# Sequence variants of a nanobody against an AMIN domain-containing protein

The target was an AMIN domain-containing protein from Betaproteobacteria: MTIRSAFAFAAALALPLASHAADPVKIEIFLGGQLKQSVTLVGPNASARFTPHEMPDTTLELRLIAPEPVILEMKETAGQGAGSEAIGRIKLVSAGSSVAVADIKGNRFHNPYVLVRKD

The starting nanobody, numbered sequentially along its chain, was: EVQLVESGGGLVQPGGSLRLSCAASGFTISDYHSSWVRQAPGKGLEWIGRIDDDGKTYYNPSLKSLVTISRDNSKNTLYLQMNSLRAEDTATYYCAREVYDDGYVSWIWGQGTTVTVSS

Predicted complex (target, then binder):
């Protein structure tokens, strides 16, 4: 009958342990300075697959390989046939970090996306 | 300490030309891929182009006719030549170094230099 029982019940403040719940990773994807997609990924291996704004022949998939440091895998599928897919892996150490994925040799990505970490 | 410092920005008239510099310190510029990126007021980041460690260049197709990237290894400096400038080329221009770590790409950014195209 100690206050500890109330404290243990108040340990339902396990919401502060929601820092164990994966913090969201927020990514904005730009092309030509235009925002094409905002993506929120929660937890390791979380993924999103989408067609970017005004790009009906393109599918992007963004996967969170690791949340700390943030490591992403990005896959572009654009057009048909051989060479339609490109894959890049990106590390974004802190909020505000950015990487362009058009730096794959030989223009593997069809578009020079810029990814910006917002969280 | 690894550092990139852009310079050469300023006010330029429409139709003019400007060369931006990116001085690298704490590393050898020719050991890495380097990119130019810009951000116009109220817009997102736009990738301009890249020069690889072997000197090969790649450009955003929408900007290819307007820009040239070069490097002077003896000065450890990257350049962006811009021609036929228009008001829409008003932006902050950044250089960035690519880092490859265990198959992942990340960028180290310079502080930026501002170009204003205006009569």
């Amino acid at each position: 009958m100690t206050i500890r029982s109330a404290f243990a019940f108040a340990a339902a403040l396990a919401l502060p342990l929601a820092s164990h719940a994966a913090d969201p990773v927020k990514i904005e994807i730009f092309l030509g300075g235009q925002l094409k997609q905002s993506v929120t990924l929660v937890g390791p291996n979380a993924s999103a697959r989408f067609t970017p704004h005004e790009m009906p022949d393109t599918t992007l998939e963004l996967r969170l390989i690791a949340p700390e440091p943030v490591i992403l895998e990005m896959k572009e599928t654009a057009g048909q046939g051989a060479g339609s897919e490109a894959i890049g892996r990106i590390k974004l150490v802190s909020a505000g970090s950015s990487v362009a994925v058009a730096d794959i040799k030989g223009n593997r990505f069809h578009n020079p996306y810029v990814l910006v970490r917002k969280d | 300490e690894v550092q990139l410092v852009e310079s050469g920005g300023g006010l330029v008239q429409p139709g003019g030309s400007l060369r931006l510099s990116c001085a690298a310190s704490g590393f050898t510029i020719s050991d890495y891929h380097s990119s130019w990126v810009r951000q116009a007021p109220g817009k997102g980041l736009e990738w301009i182009g890249r020069i690889d460690d072997d000197g090969k260049t790649y450009y955003n197709p929408s900007l290819k006719s307007l820009v040239t990237i070069s490097r002077d290894n003896s000065k450890n400096t990257l350049y962006l030549q811009m021609n036929s400038l228009r008001a829409e080329d008003t932006a902050t221009y950044y250089c960035a170094r690519e880092v490859y770590d265990d198959g992942y790409v990340s960028w180290i950014w310079g502080q930026g230099t501002t170009v204003t195209v205006s009569s």

All structures and outcomes here were computed by a predictive model, and none was measured.

1. Judged against the starting design, Y104Q conferred greatly diminished predicted binding. Tyr104, in the binder's CDR3 loop, had rested against the target's Ile71 and Arg89. With glutamine there, the nanobody could not be placed reliably, so there were no new contacts to read. A polar amide was probably a poor cover for Ile71 and the hydrocarbon stem of Arg89.

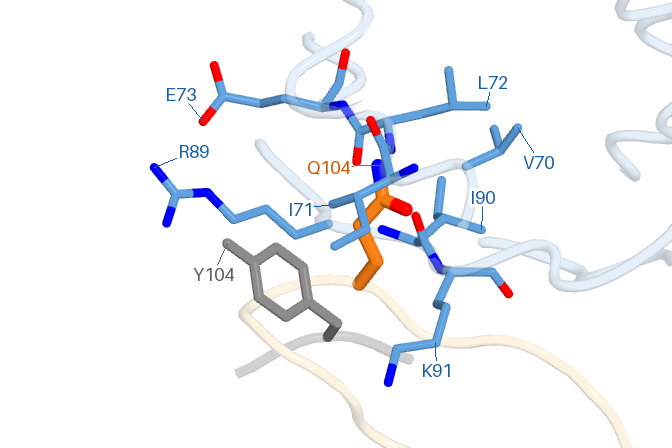
Y104Q is overlaid on the earlier design's pose, with the old side chain gray, the new one orange and target residues, including Ile71 and Arg89, blue. Here and below, any dashes link polar atoms that lie close in one sampled model; the text follows the consensus of the predictions, so the two can differ.

2. Following S106M, predicted binding was essentially unaltered. Serine and methionine at this CDR3 position both lay against the target's Lys91, and the binder's Tyr104 added a contact with target Ile90. The longer side chain seemed to offer little, and the starting design remained the current lead.

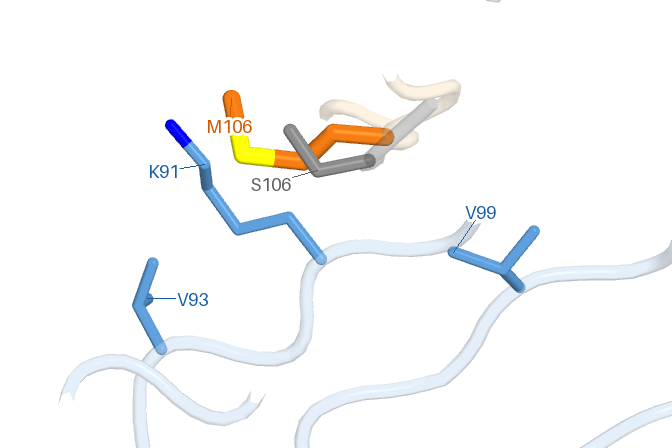
S106M is shown with target Lys91, Val93 and Val99.

3. If V105N were made, binding would probably be about the same. CDR3's Val105 had formed backbone hydrogen bonds with target Arg89 and Lys91 and touched target Val99. Asparagine kept the Lys91 bond and leaned on target Ile104 instead. Elsewhere, the binder's Ser35 and Trp47 gained hydrogen bonds to target Asp103, while its Arg50 and Trp109 lost theirs to the target backbone. Gains and losses may have cancelled, and the mutation was not kept.

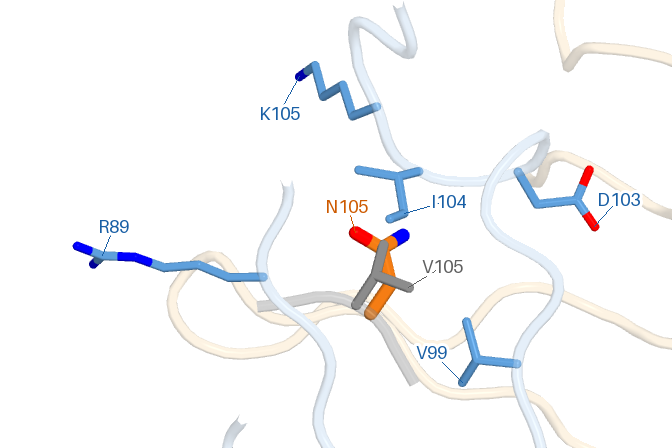
V105N is shown with target Arg89, Val99, Asp103 and Ile104.

4. Compared with the current lead, D101E+Y104F conferred no real change in modelled binding and was set aside. In CDR3, Asp101 had formed a salt bridge with target Lys91, which the longer glutamate only grazed. Phenylalanine covered target Ile71 and Arg89 as tyrosine had. This suggested that neither the tyrosine hydroxyl nor a close salt bridge was essential.

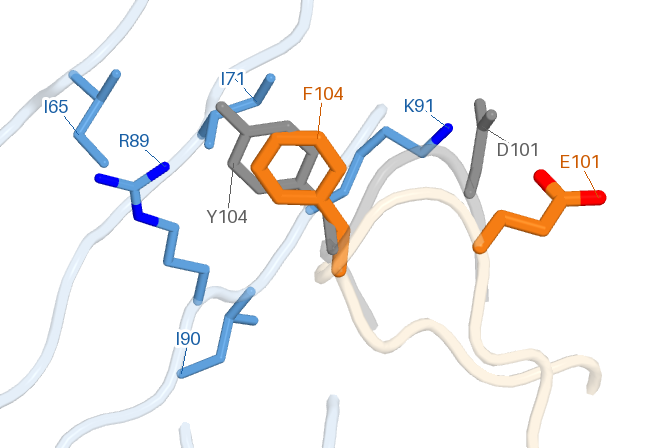
D101E+Y104F is shown with target Ile71, Arg89 and Lys91.

5. After Y58S+W107M, predicted binding was enhanced, and this variant became the current lead. Position 58, in CDR2, made no lasting target contact as either residue. In CDR3, methionine took over tryptophan's place against target Val99 and Ala100. A flexible nonpolar chain may have fitted these small residues more easily than a rigid ring, but the contacts did not reveal which mutation mattered.

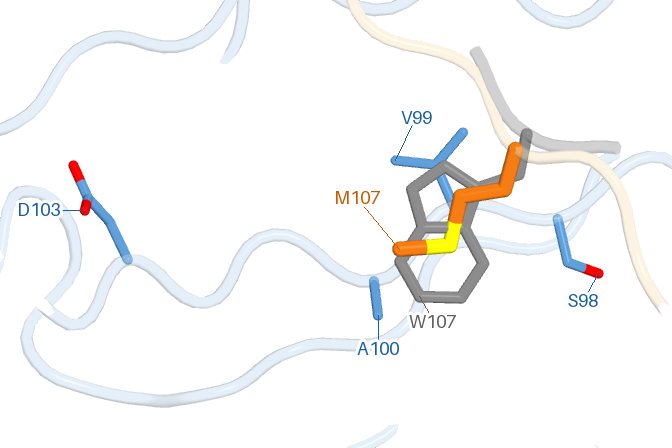
W107M is shown with target Ser98, Val99, Ala100 and Asp103.

6. With R50Y+D52V, binding would probably be compromised, so the pair was dropped. CDR2's Arg50 had made a salt bridge with target Asp103 and a hydrogen bond to the backbone of target Ala102. Tyrosine still touched Asp103 and hydrogen-bonded to it, but supplied neither of those interactions. Binder position 52 had no stable contact before or after, which made the lost positive charge the likelier cause.

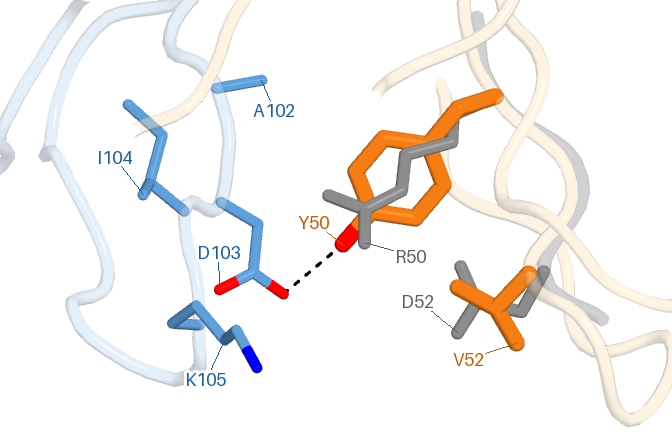
R50Y+D52V is shown with target Ala102, Asp103, Ile104 and Lys105.

7. Set against the current lead, S106W made no appreciable difference to computed binding and was not carried forward. Tryptophan retained serine's contact with target Lys91 and also reached target Val93. As with methionine, the position appeared to have room for bulk without rewarding it.

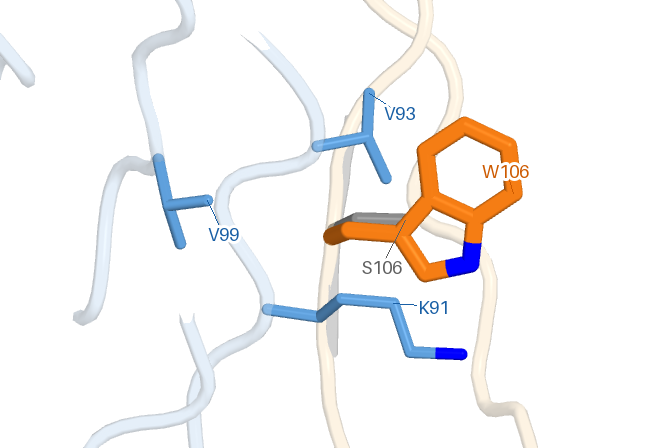
S106W is shown with target Lys91, Val93 and Val99.

8. Following R50T+G103R, predicted binding was reduced, and the current lead stood. The short threonine lost Arg50's hold on target Ala102 and Asp103. In CDR3, Gly103 had only brushed target Arg89, and arginine there brought two positive charges close together. The lost attraction, the new repulsion or both could have been responsible.

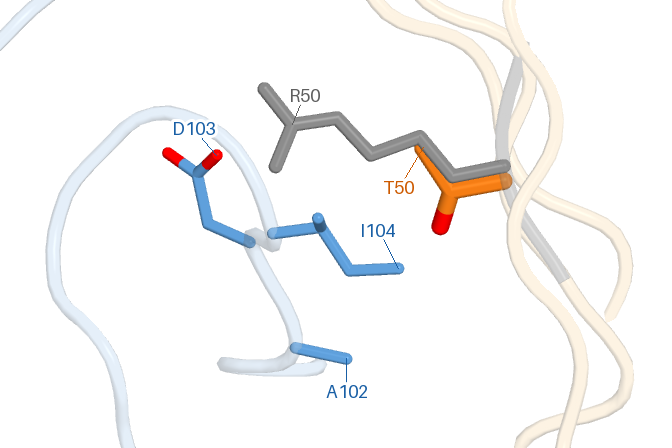
R50T is shown with target Ala102, Asp103 and Ile104.

9. If K56V+D101W were made, binding would probably be severely compromised. Neither lysine nor valine at CDR2 position 56 engaged the target steadily. Tryptophan gave up Asp101's salt bridge and scarcely met target Lys91, and the bridge between binder Arg50 and target Asp103 also disappeared. Disturbing both charged sites may explain the size of the drop, though neither mutation was tested alone. Both were discarded.

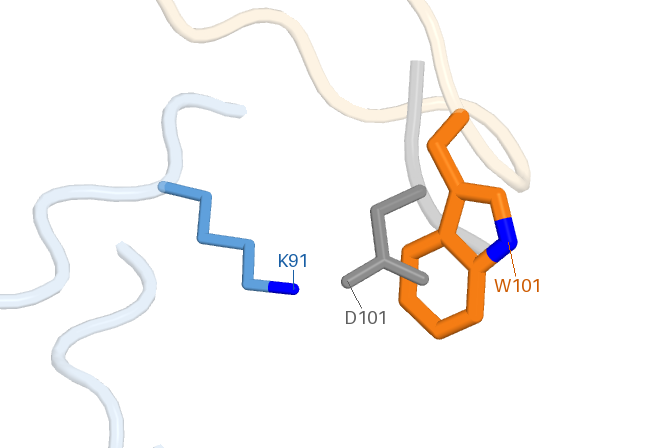
D101W is shown with target Lys91.

10. Relative to the current lead, M107I conferred sharply diminished predicted binding and was rejected. Met107 had lain against target Val99 and Ala100, whereas the isoleucine variant gave no trustworthy model of the complex. Tryptophan and methionine had both been accommodated, so isoleucine's branching next to the backbone may have been the difficulty. Being nonpolar was apparently not enough.

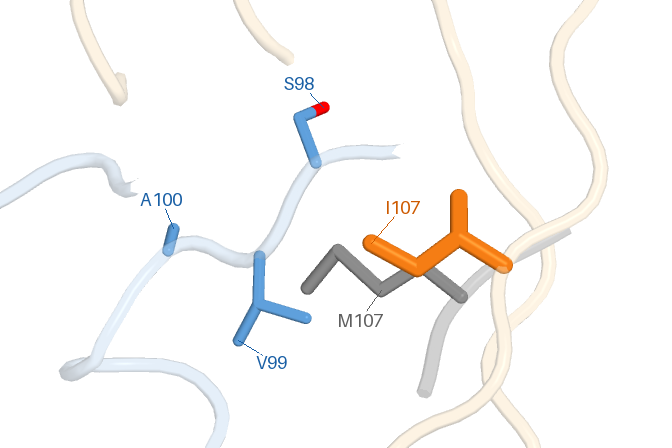
M107I is shown with target Ser98, Val99 and Ala100.

11. After D52Y, modelled binding was much as before. Aspartate at this CDR2 position had no regular partner, while tyrosine reached the backbone of target Asp103 with a hydrogen bond. The binder's Val105 also picked up a contact with target Val99. These additions brought no evident benefit, and the mutation was left out.

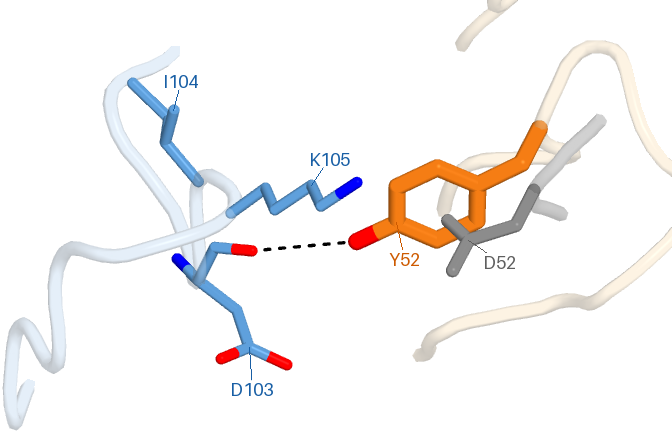
D52Y is shown with target Asp103, Ile104 and Lys105.

12. Were D101Y made, binding would probably be weakened, so the binder kept Asp101. Tyrosine lost the salt bridge to target Lys91 and found no steady contact to replace it. Since glutamate had been tolerated without a close bridge, the penalty may have come from removing negative charge near the lysine or from adding a bulky ring.

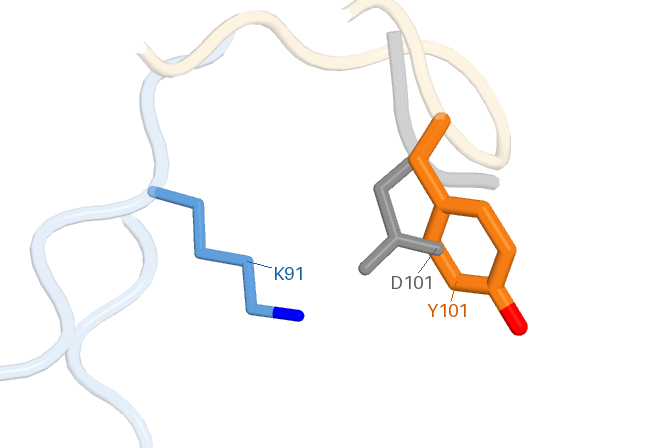
D101Y is shown with target Lys91.

13. Judged against the current lead, E98I conferred improved predicted binding and was carried forward. Glu98, in CDR3, had made no persistent contact, whereas isoleucine settled against target Asp103. The binder's Trp47 now touched and hydrogen-bonded to that aspartate, and its Tyr100 bonded to the aspartate's backbone. Removing a negative charge near Asp103 plausibly let the binder close around it.

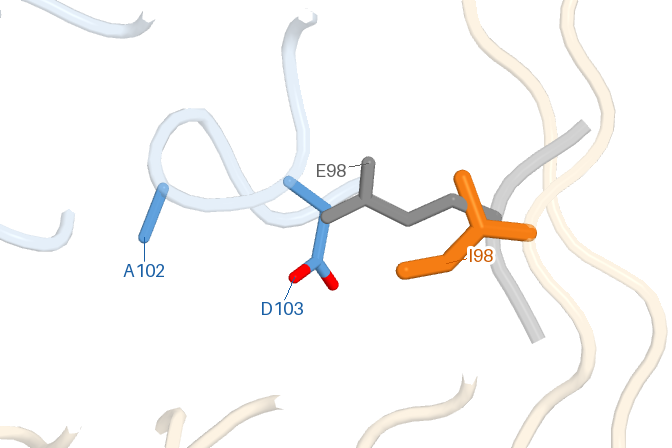
E98I is shown with target Ala102 and Asp103.

14. Following R50K, computed binding was practically unaltered, and arginine was retained. Arg50 had bonded to the backbone of target Ala102 and paired with target Asp103, while lysine only skimmed these residues and target Ile104. Taken with the tyrosine and threonine variants, this hinted that a nearby positive charge mattered more than arginine's exact bonds.

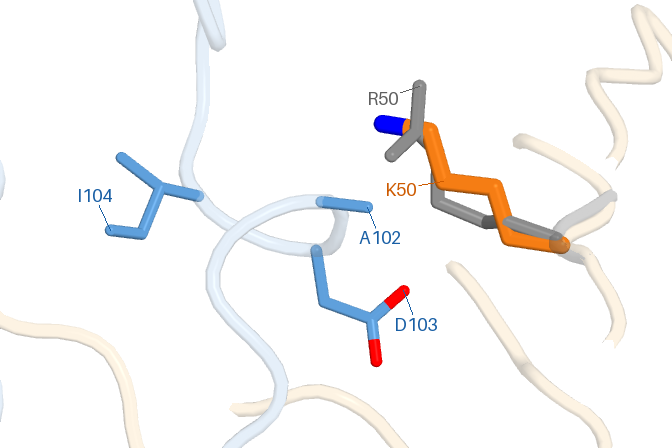
R50K is shown with target Ala102, Asp103 and Ile104.

15. With H33D, binding would probably be improved, and the variant became the current lead. His33, in CDR1, had lacked a consistent partner, but aspartate formed a salt bridge with target Lys105. The binder's Asp53 also paired with that lysine, and its Tyr100 bonded to the lysine's backbone. Binder Arg50 meanwhile traded its salt bridge with target Asp103 for a backbone hydrogen bond. The gain likely came from giving Lys105 acidic partners.

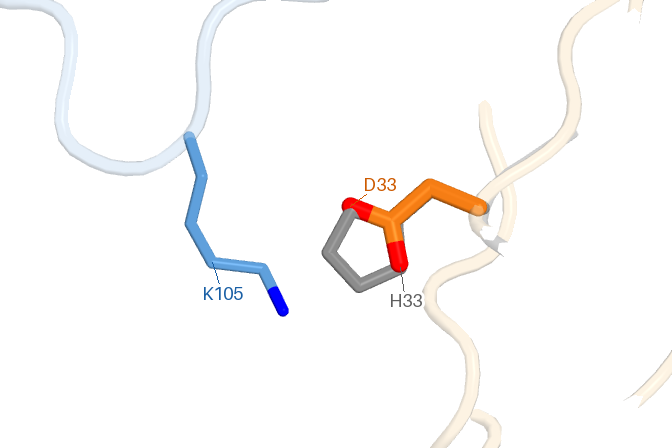
H33D is shown with target Lys105.

16. Compared with the current lead, I98P+Y104I conferred stronger predicted binding, and both mutations were kept. Proline stayed against target Asp103, as Ile98 had. The binder's new Ile104 preserved tyrosine's contacts with target Ile71, Arg89 and Ile90 and added Lys91. Binder Arg50 regained its salt bridge to Asp103 at the cost of its other contacts there, and binder Asp53 lost its bridge to target Lys105. Proline may have stiffened CDR3, or isoleucine may have fitted the target's strands more snugly, but their effects could not be separated.

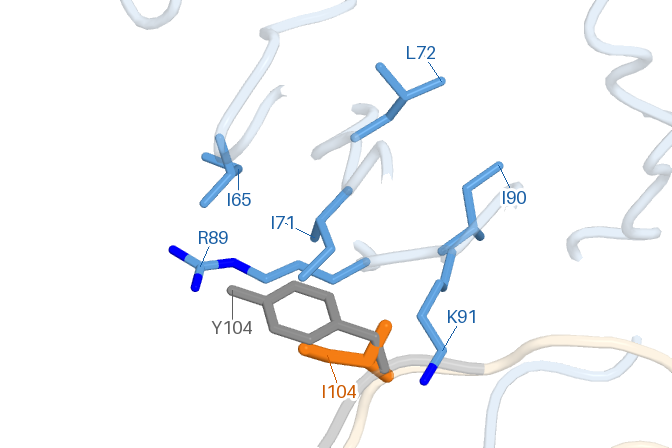
Y104I is shown with target Ile71, Arg89, Ile90 and Lys91.

The best design overall carried H33D+Y58S+E98P+Y104I+W107M. It had a confidently modelled interface and was predicted to bind far better than the starting nanobody.

Its sequence was: EVQLVESGGGLVQPGGSLRLSCAASGFTISDYDSSWVRQAPGKGLEWIGRIDDDGKTSYNPSLKSLVTISRDNSKNTLYLQMNSLRAEDTATYYCARPVYDDGIVSMIWGQGTTVTVSS

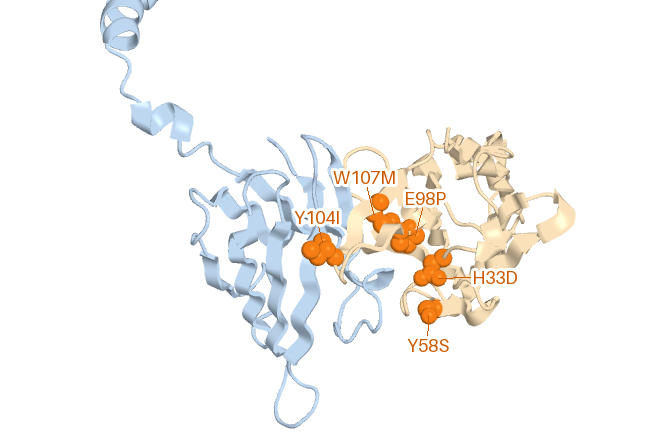
The whole final complex is shown with the target pale blue, the binder pale orange and the side chains that differ from the start as orange spheres.

The predictions favored a binder that laid CDR3 along the target's strand from Arg89 to Lys91, held by the backbone of binder Val105. Beside it, they favored a nonpolar side chain at binder position 104, either isoleucine or an aromatic ring, and methionine at 107 against target Val99. Binder position 106 accepted small and large residues alike. The framework contributed at both start and finish: Gly44, Leu45 and Glu46 met target Gly33, Val114 and Gly32 respectively, Trp47 covered target Ala100, Ala102 and Pro112, and Trp109 held target Ser98.

The predictions also favored complementary charges. Target Asp103 was best served by a positive residue at binder position 50 and an uncharged isoleucine or proline at 98, with hydrogen bonds from binder Ser35, Trp47 and Tyr100. Target Lys105 called for aspartate at binder position 33. An acidic residue was preferred at binder position 101, although its salt bridge to target Lys91 was not among the final contacts.

The binder residues to avoid, on these predictions, were glutamine at 104, isoleucine at 107, a bulky aromatic at 101 and glutamate at 98. Neutral residues at 50 and arginine at 103 also looked unfavorable, though that evidence came only from paired mutations.